# Side-chain replacements in an antibody against a bacterial ABM domain protein

The target is an ABM domain-containing protein from bacteria, and the sequence shown may be one domain of it. The binder is an antibody Fv with a heavy and a light chain.

Target sequence: MSEKLYTVAVLKAQTGKFNELVAVLEELARQTRQEAGALQYGFYRNQEDPNTILSFEEWQDTDFESAHWKTPHLISAVEKFKDILDGEPIVYKSHQII

Starting antibody: VH: QITLKESGPTLVKPTQTLTLTCTVSGFSLEYNGVHWIRQPPGKALEWLGVIWLFDRDYYNAAFMSRLTITKDNSKNQVVLTMNNMDPVDTATYYCARISKVTLELAYWGQGTLVTVSS VL: DIQMTQSPSSLSASVGDRVTITCKASQDISNKLAWYQQKPGKAPKLLIYDADTLNTGVPDRFSGSGYGTDFTFTISSLQPEDIATYFCQQSKRTPRTFGQGTKLEIK

Structure prediction before any mutation:
């Protein structure tokens, strides 16, 4: 499939852990931007709940995004999330329709 | 269509280990967490824990010393193991998933009653 | 953990009555409060999320309000099929915690 994939993830930090979450995501983003097929990859602070971070991601296709989930840098970040996040991350995977 | 179904023993003796299986359909365990919740008869629901991305688990601190949640993505199964069962652990056990629209637990299994008695 | 205190514990009302149930959180949960309906022998059903937003397919006689620590659930005109236990749940902080429920009976 050659269709681009767009991913949004919602990450909620535990009370007092926001800066730790940012540090983990900074390193994750630095390495993810070097992956083949990572066209855009960024993290953004929610204005209404400032302990919540959103990702906005654009991938060349589903295969590249699937490969991302197997990278050492993503696996390392997810390992750290157990002690930092308040609840599970929520991941939306989408195709453009407009 | 998203479904979850609990299975396992309905009677356990005190001190034994409970093992329950949640079989899921209509979504990927790779990208969705599965929660376990229990309800003692006539009492409030208690959130037990969740297993999510890369087999990462998170437990309610009240249960974490005796609770393990694991999964097998290829079998669409999530397994709850709870050690050292006591009669106070008698409850209906549910597995559930968050709706990505509401961000609340909206997809529930039917539940399975587990009785712990001598 | 955030304690959820719900009142009353039981309620008896007639068809057509307005029913009100309250839920109080031990600390600020903003609008992260859900209301569930549970019929005997069944899994909970999500009625309201974000304190005041009806889940898809839920009749508009159900409503919710509140922010912070004090929340209210209302059935504007009670129907026979509304016999159930109703409970609140906060999702602001892990672990998710639940009220003890209000058993609603019809006279």
């Amino acid at each position: 499939m050659s269709e681009k994939l767009y991913t949004v993830a919602v990450l909620k930090a535990q009370t007092g852990k926001f800066n730790e979450l940012v540090a983990v995501l900074e390193e994750l983003a630095r390495q993810t931007r070097q992956e083949a097929g990572a066209l855009q990859y960024g993290f953004y602070r929610n204005q209404e709940d400032p302990n919540t971070i959103l990702s906005f991601e654009e991938w060349q296709d589903t295969d590249f995004e699937s490969a991302h989930w197997k990278t050492p840098h993503l696996i390392s970040a997810v390992e750290k999330f157990k002690d930092i996040l308040d609840g599970e991350p929520i991941v939306y995977k989408s195709h453009q329709i407009i | 269509q998203i479904t979850l179904k609990e299975s396992g023993p309905t009677l356990v003796k005190p001190t034994q280990t409970l093992t329950l299986t949640c079989t899921v359909s209509g979504f990927s365990l790779e990208y969705n967490g599965v929660h376990w919740i229990r309800q003692p008869p006539g009492k409030a629901l208690e959130w037990l824990g969740v297993i999510w991305l890369f087999d990462r688990d998170y437990y309610n601190a009240a249960f974490m010393s005796r609770l393990t949640i694991t999964k097998d993505n290829s079998k669409n199964q999530v397994v709850l193991t709870m050690n050292n069962m006591d009669p106070v652990d008698t409850a209906t056990y549910y597995c559930a998933r968050i709706s990505k629209v509401t961000l609340e637990l909206a997809y529930w299994g039917q539940g399975t009653l587990v009785t712990v008695s001598s | 953990d955030i304690q959820m205190t719900q009142s009353p514990s039981s309620l008896s009302a007639s068809v057509g009555d307005r029913v009100t149930i309250t839920c109080k959180a031990s600390q600020d949960i903003s609008n992260k409060l859900a209301w569930y309906q549970q019929k005997p022998g069944k899994a909970p059903k999500l009625l309201i999320y974000d304190a005041d937003t009806l889940n898809t397919g839920v009749p508009d006689r159900f409503s919710g309000s509140g922010y912070g620590t004090d929340f209210t659930f209302t059935i504007s005109s009670l129907q026979p099929e509304d016999i159930a236990t109703y409970f609140c749940q906060q999702s602001k902080r892990t672990p998710r915690t639940f009220g003890q429920g209000t058993k609603l009976e019809i006279k």

The target site spans helix residues E65, W69, I75, V78, F81 and K82, strand residues K12 and I90 to K93, and loop residues T15 and L85 to P89. Numbering is sequential along each chain and follows no antibody scheme.

All structures and binding outcomes here are computed predictions, not measurements. Each trial makes one replacement in the parent sequence, meaning the best design so far, and is compared with it.

## Trial 1: heavy I98T

Problem: Heavy I98 lies in CDR-H3, and its contacts are unknown because the starting antibody cannot be placed reliably on the target. What does a smaller, polar threonine do?

Solution: Predicted binding is reduced, and the parent sequence stays. The variant has no reliable placement either, so contacts cannot explain the result.

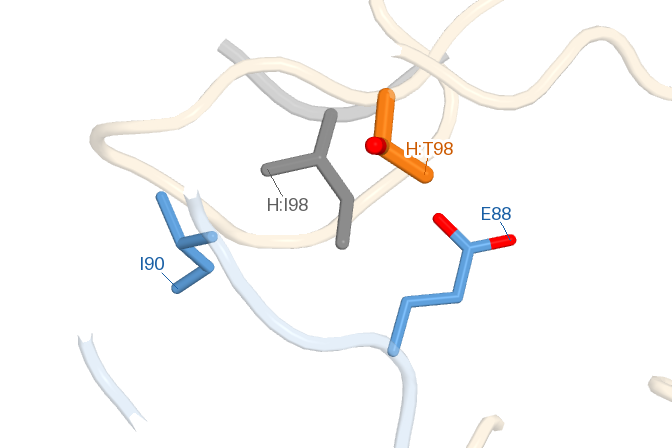
Heavy I98T near target E88 and I90, with the old side chain gray, the new one orange and target residues blue. These views use one predicted model apiece and draw its polar contacts as dashes; the text counts only contacts that most of the models share.

## Trial 2: heavy Y58F

Problem: Heavy Y58, in CDR-H2, likewise has no assignable contacts. What happens when phenylalanine removes its hydroxyl?

Solution: Predicted binding is improved, and heavy Y58F enters the parent sequence. The complex now has a well-defined arrangement, with the ring against target K82, L85, G87 and E88. A nonpolar ring may fit this stretch more easily without a hydroxyl to accommodate.

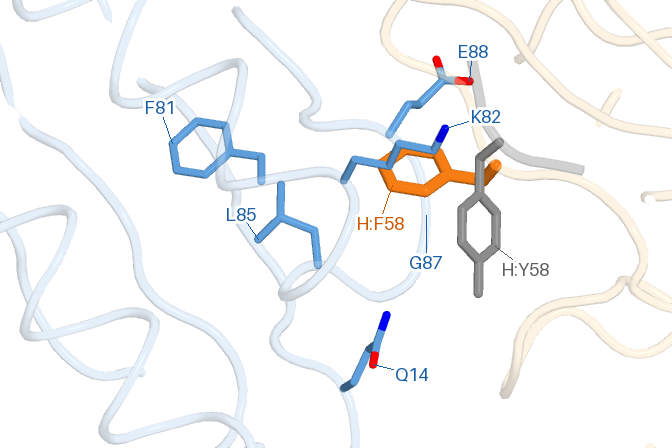
Heavy Y58F with target Q14, F81, K82, L85, G87 and E88.

## Trial 3: light T53K

Problem: Light T53, in CDR-L2, makes no consistent contact with the target. How does a long, positive lysine fare?

Solution: Predicted binding is essentially unchanged, and threonine stays. Lysine finds no lasting partner either, which suggests that the position lies outside the interface.

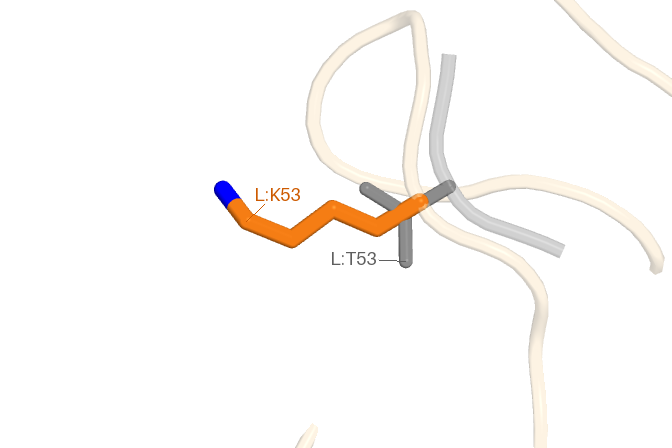
Light T53K, with no target residue near enough to draw.

## Trial 4: heavy W52L

Problem: Heavy W52, in CDR-H2, rests against target W69, V78 and P89. What follows from replacing it with leucine?

Solution: The replacement is computed to be strongly unfavorable and is dropped. The antibody can no longer be placed with confidence. Leucine is hydrophobic too, but probably lacks the broad surface needed to span these residues.

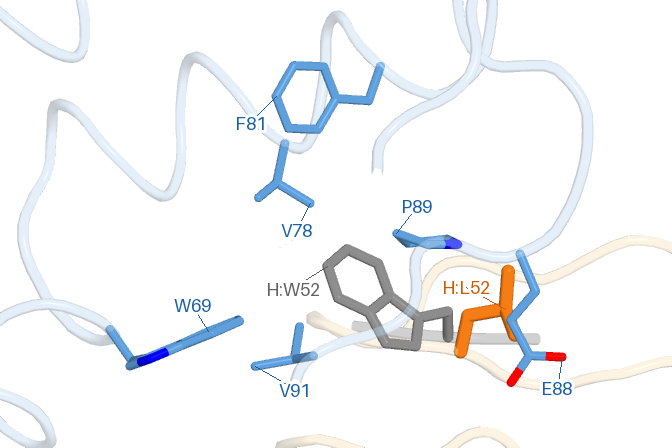
Heavy W52L with target W69, V78, F81, E88, P89 and V91.

## Trial 5: light R93T

Problem: Light R93, in CDR-L3, only grazes target K12, T15 and D86. What does a short, neutral threonine change?

Solution: The trial leaves predicted binding about the same, so arginine remains. Threonine still brushes target K12 and D86, and such marginal contacts seem to contribute little.

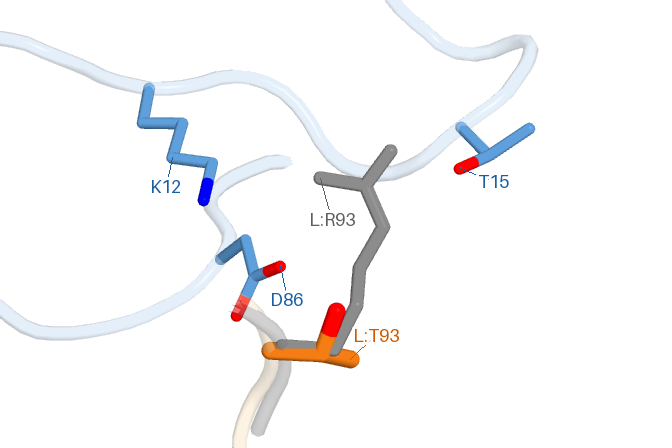
Light R93T beside target K12, T15 and D86.

## Trial 6: heavy G33R

Problem: Heavy G33, in CDR-H1, hydrogen-bonds through its backbone to target E88. What comes of placing arginine near this acidic residue?

Solution: Predicted binding is greatly reduced, and glycine is kept. No dependable arrangement of the complex emerges. Despite the opposite charge nearby, arginine's long, charged side chain may be hard to accommodate here.

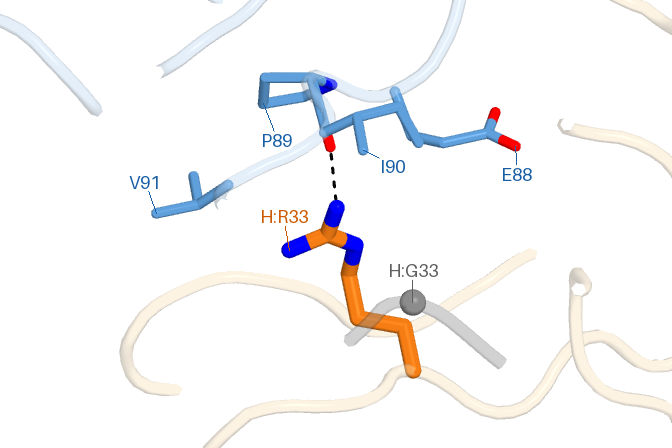
Heavy G33R with target E88, P89, I90 and V91.

## Trial 7: heavy G33L

Problem: Heavy G33 still offers its backbone hydrogen bond to target E88. How does leucine do in its place?

Solution: Predicted binding is roughly unchanged, and the parent sequence stands. Leucine and heavy V50 both lie against target E88, while heavy F58 trades contact with target K82 for P89. The interface apparently adjusts to some bulk here, with no net benefit.

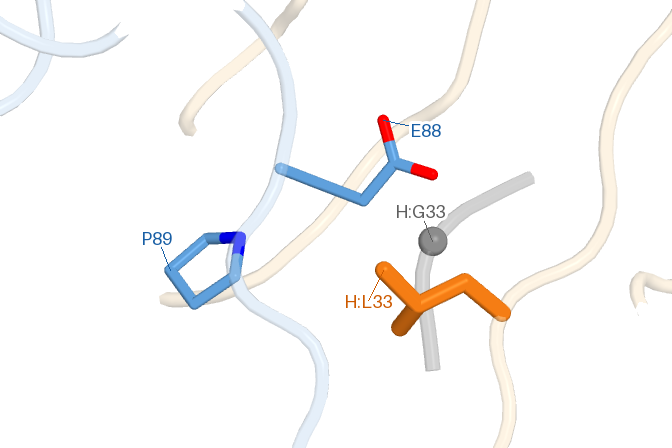
Heavy G33L next to target E88 and P89.

## Trial 8: heavy F58K

Problem: Heavy F58 lies against target K82, L85, G87 and E88. What is the effect of a flexible, positive lysine?

Solution: Lysine is computed to be unfavorable, so phenylalanine stays. The variant's position on the target is uncertain. Losing the ring and bringing positive charge near target K82 may outweigh any attraction to E88.

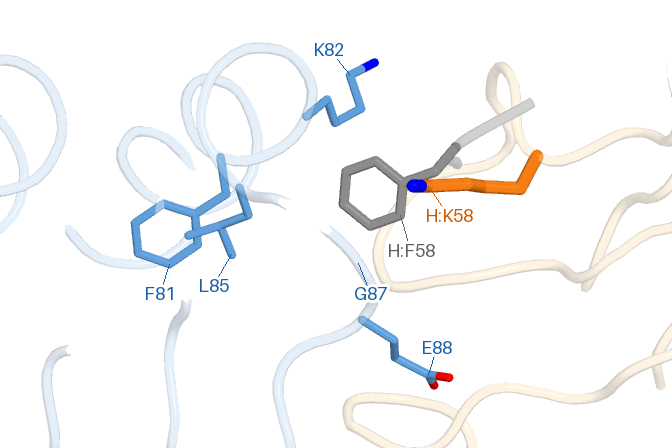
Heavy F58K with target F81, K82, L85, G87 and E88.

## Trial 9: light T94L

Problem: Light T94, in CDR-L3, hydrogen-bonds to target D86 through both backbone and side chain. What happens with leucine?

Solution: Predicted binding is sharply reduced, and the replacement is discarded. The model no longer settles on a bound arrangement. Leucine lacks threonine's hydroxyl and would probably press nonpolar bulk against the target's carboxylate.

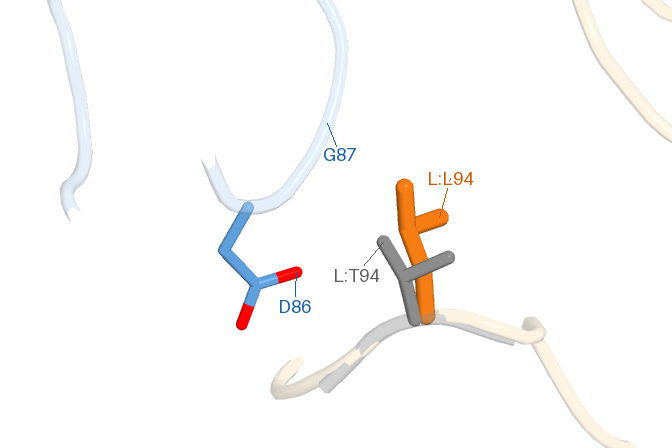
Light T94L, with the variant laid onto the parent sequence's pose, beside target D86 and G87.

## Trial 10: heavy F54L

Problem: Heavy F54, in CDR-H2, contacts target helix residues I75 and V78. How does leucine compare with the aromatic ring?

Solution: Predicted binding is greatly improved, and heavy F54L joins heavy Y58F in the parent sequence. Leucine touches the same residues, while the salt bridge from heavy D57 to target K82 disappears. These contacts do not explain the gain, though leucine's branched shape may fit the helix surface better.

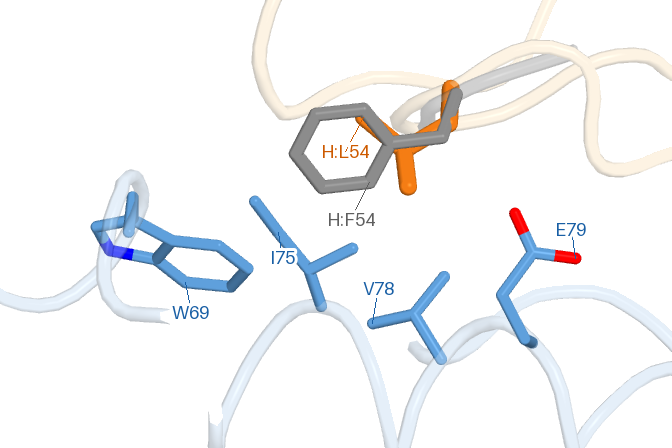
Heavy F54L with target W69, I75, V78 and E79.

## Trial 11: heavy W52A

Problem: Heavy W52 now touches target W69, V78, E88 and P89. What results from trimming it to alanine?

Solution: Alanine is computed to be highly unfavorable, and tryptophan is retained. Of its contacts, only that with target E88 survives. New salt bridges, from heavy R56 to target E79 and heavy D57 to target K82, apparently cannot make up for the ring. As with leucine, the likely problem is too little surface.

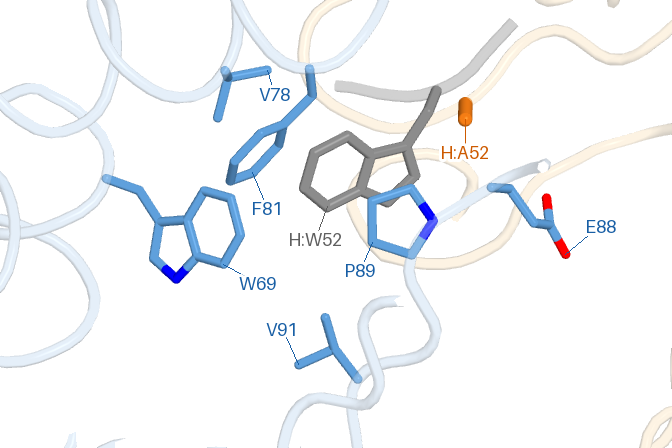
Heavy W52A with target W69, V78, F81, E88, P89 and V91.

## Trial 12: heavy L54V

Problem: Heavy L54 sits against target I75 and V78. What does valine, one carbon smaller, do here?

Solution: Predicted binding is reduced, so leucine stays. Valine reaches target V78 but not I75, and light R93 loses a hydrogen bond to target T15. Taken with phenylalanine, this suggests a preference for intermediate size with enough reach.

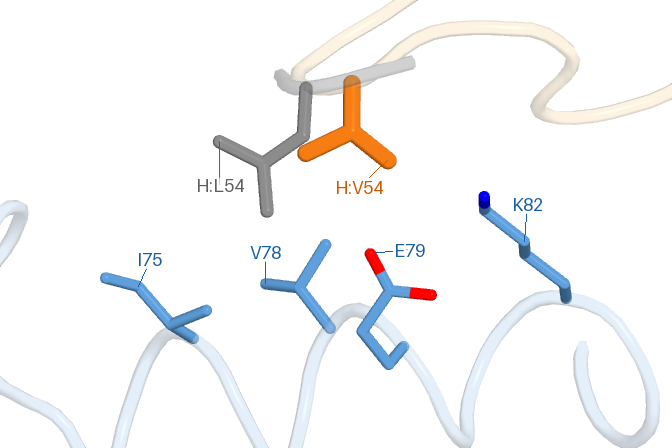
Heavy L54V near target I75, V78, E79 and K82.

## Trial 13: heavy K100I

Problem: Heavy K100, in CDR-H3, lies along target I90 and Y92. Its side chain hydrogen-bonds to the backbone of target V91, and its own backbone to target Y92. How does isoleucine fare?

Solution: Predicted binding is much reduced, and lysine is kept. Isoleucine preserves the packing and the bond to target Y92, and heavy R56 gains a salt bridge to target E79. The bond to target V91 is gone, however, which points to lysine's amino tip as important.

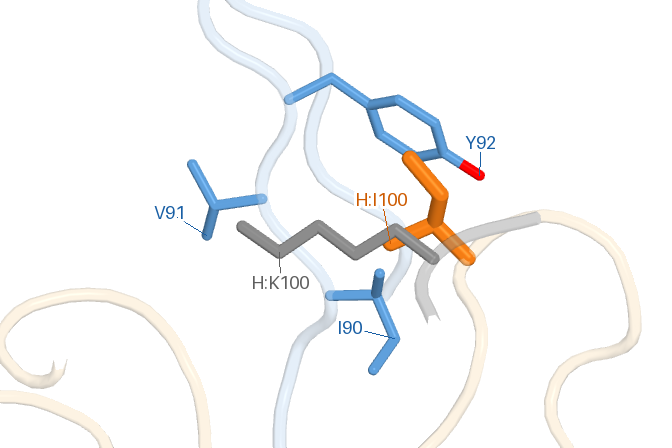
Heavy K100I with target I90, V91 and Y92.

## Trial 14: heavy Y31E

Problem: Heavy Y31, in CDR-H1, touches target W69 and K93 and hydrogen-bonds to the latter. What does a negative glutamate bring?

Solution: The replacement is computed to be strongly unfavorable and is not carried forward. Glutamate still touches target K93 and forms a salt bridge with it, but loses W69. The charge pair probably repays neither the lost aromatic surface nor the cost of stripping water from a carboxylate.

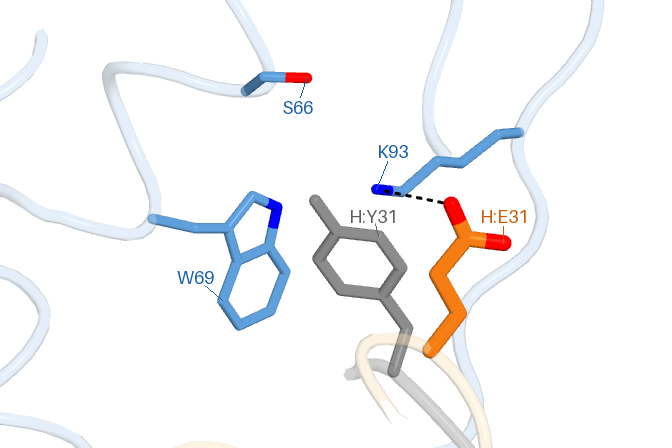
Heavy Y31E beside target S66, W69 and K93.

## Trial 15: heavy R56L

Problem: Heavy R56, in CDR-H2, rests on target V78 and K82 and hydrogen-bonds to the backbone of target F81 and K82. What happens when it becomes leucine?

Solution: Predicted binding is improved, and heavy R56L enters the parent sequence. Leucine nestles among target V78, F81, K82 and P89. Heavy W52 gains contact with target V91 and a hydrogen bond to the backbone of target P89, and heavy D57 regains its salt bridge to target K82. Heavy W52 and L53 both lose target V78. This largely hydrophobic patch seems to suit leucine, and the neighboring adjustments may also help.

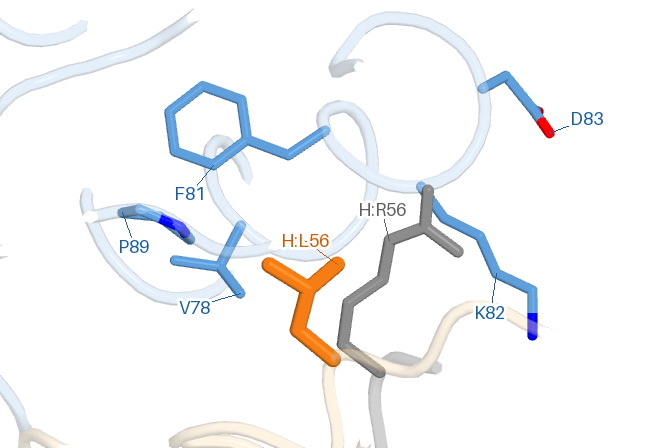
Heavy R56L with target V78, F81, K82, D83 and P89.

## Trial 16: heavy F58Y

Problem: Heavy F58 still contacts target K82, L85, G87 and E88. With leucines now at heavy 54 and 56, what does restoring tyrosine do?

Solution: Tyrosine is computed to be unfavorable, and phenylalanine remains. Tyrosine keeps target K82, L85 and G87 and hydrogen-bonds to the backbone of target F81, while the heavy D57 backbone gains a bond to target K82. Contact with target E88 is lost, so satisfying the hydroxyl may pull the ring from a better position.

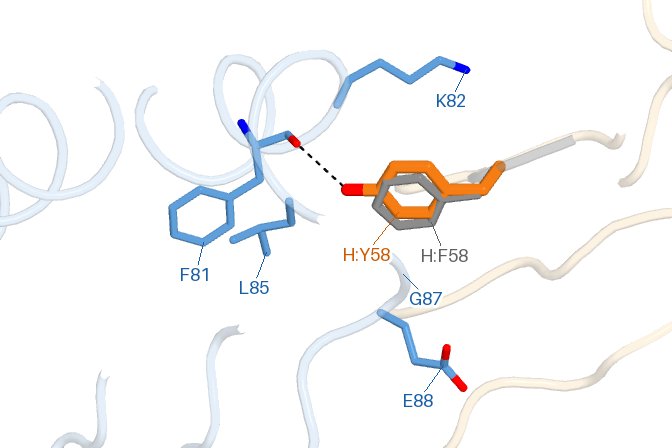
Heavy F58Y with target F81, K82, L85, G87 and E88.

## The resulting design

The best design overall carries heavy F54L, R56L and Y58F, all in CDR-H2. Its predicted binding is greatly improved over the start, and its interface is modelled with confidence.

Final antibody: VH: QITLKESGPTLVKPTQTLTLTCTVSGFSLEYNGVHWIRQPPGKALEWLGVIWLLDLDFYNAAFMSRLTITKDNSKNQVVLTMNNMDPVDTATYYCARISKVTLELAYWGQGTLVTVSS VL: DIQMTQSPSSLSASVGDRVTITCKASQDISNKLAWYQQKPGKAPKLLIYDADTLNTGVPDRFSGSGYGTDFTFTISSLQPEDIATYFCQQSKRTPRTFGQGTKLEIK

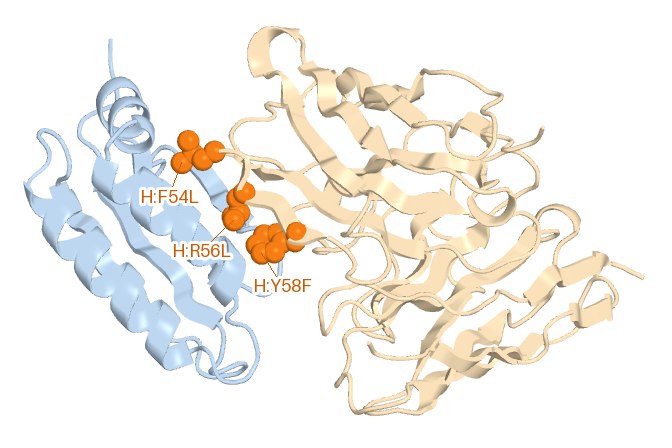
The whole final complex, with the target pale blue, the binder pale orange and side chains that differ from the start as orange spheres.

## What this target wants from a binder

The predictions favor a hydrophobic CDR-H2 of particular shape: a broad tryptophan at heavy 52, leucines at heavy 54 and 56 against the target's helical surface, and phenylalanine at heavy 58 against the adjoining loop.

Around this core, they favor tyrosine at heavy 31 beside target K93, lysine at heavy 100 reaching the backbone of target V91, and threonine at light 94 bonding to target D86. The final model also pairs heavy H35 with target E88, heavy L53 with target W69, heavy D57 with target K82, heavy L103 with target I90 and light K92 with target K12, though no trial tests these positions.

The replacements tried at light 53 and 93 make little predicted difference, as does leucine at heavy 33. The predictions disfavor shrinking heavy 52, phenylalanine or valine at heavy 54, tyrosine or lysine at heavy 58, arginine at heavy 33, glutamate at heavy 31, threonine at heavy 98, and nonpolar replacements at heavy 100 or light 94. Overall, they favor keeping well-fitted packing over trading it for an extra salt bridge or hydrogen bond.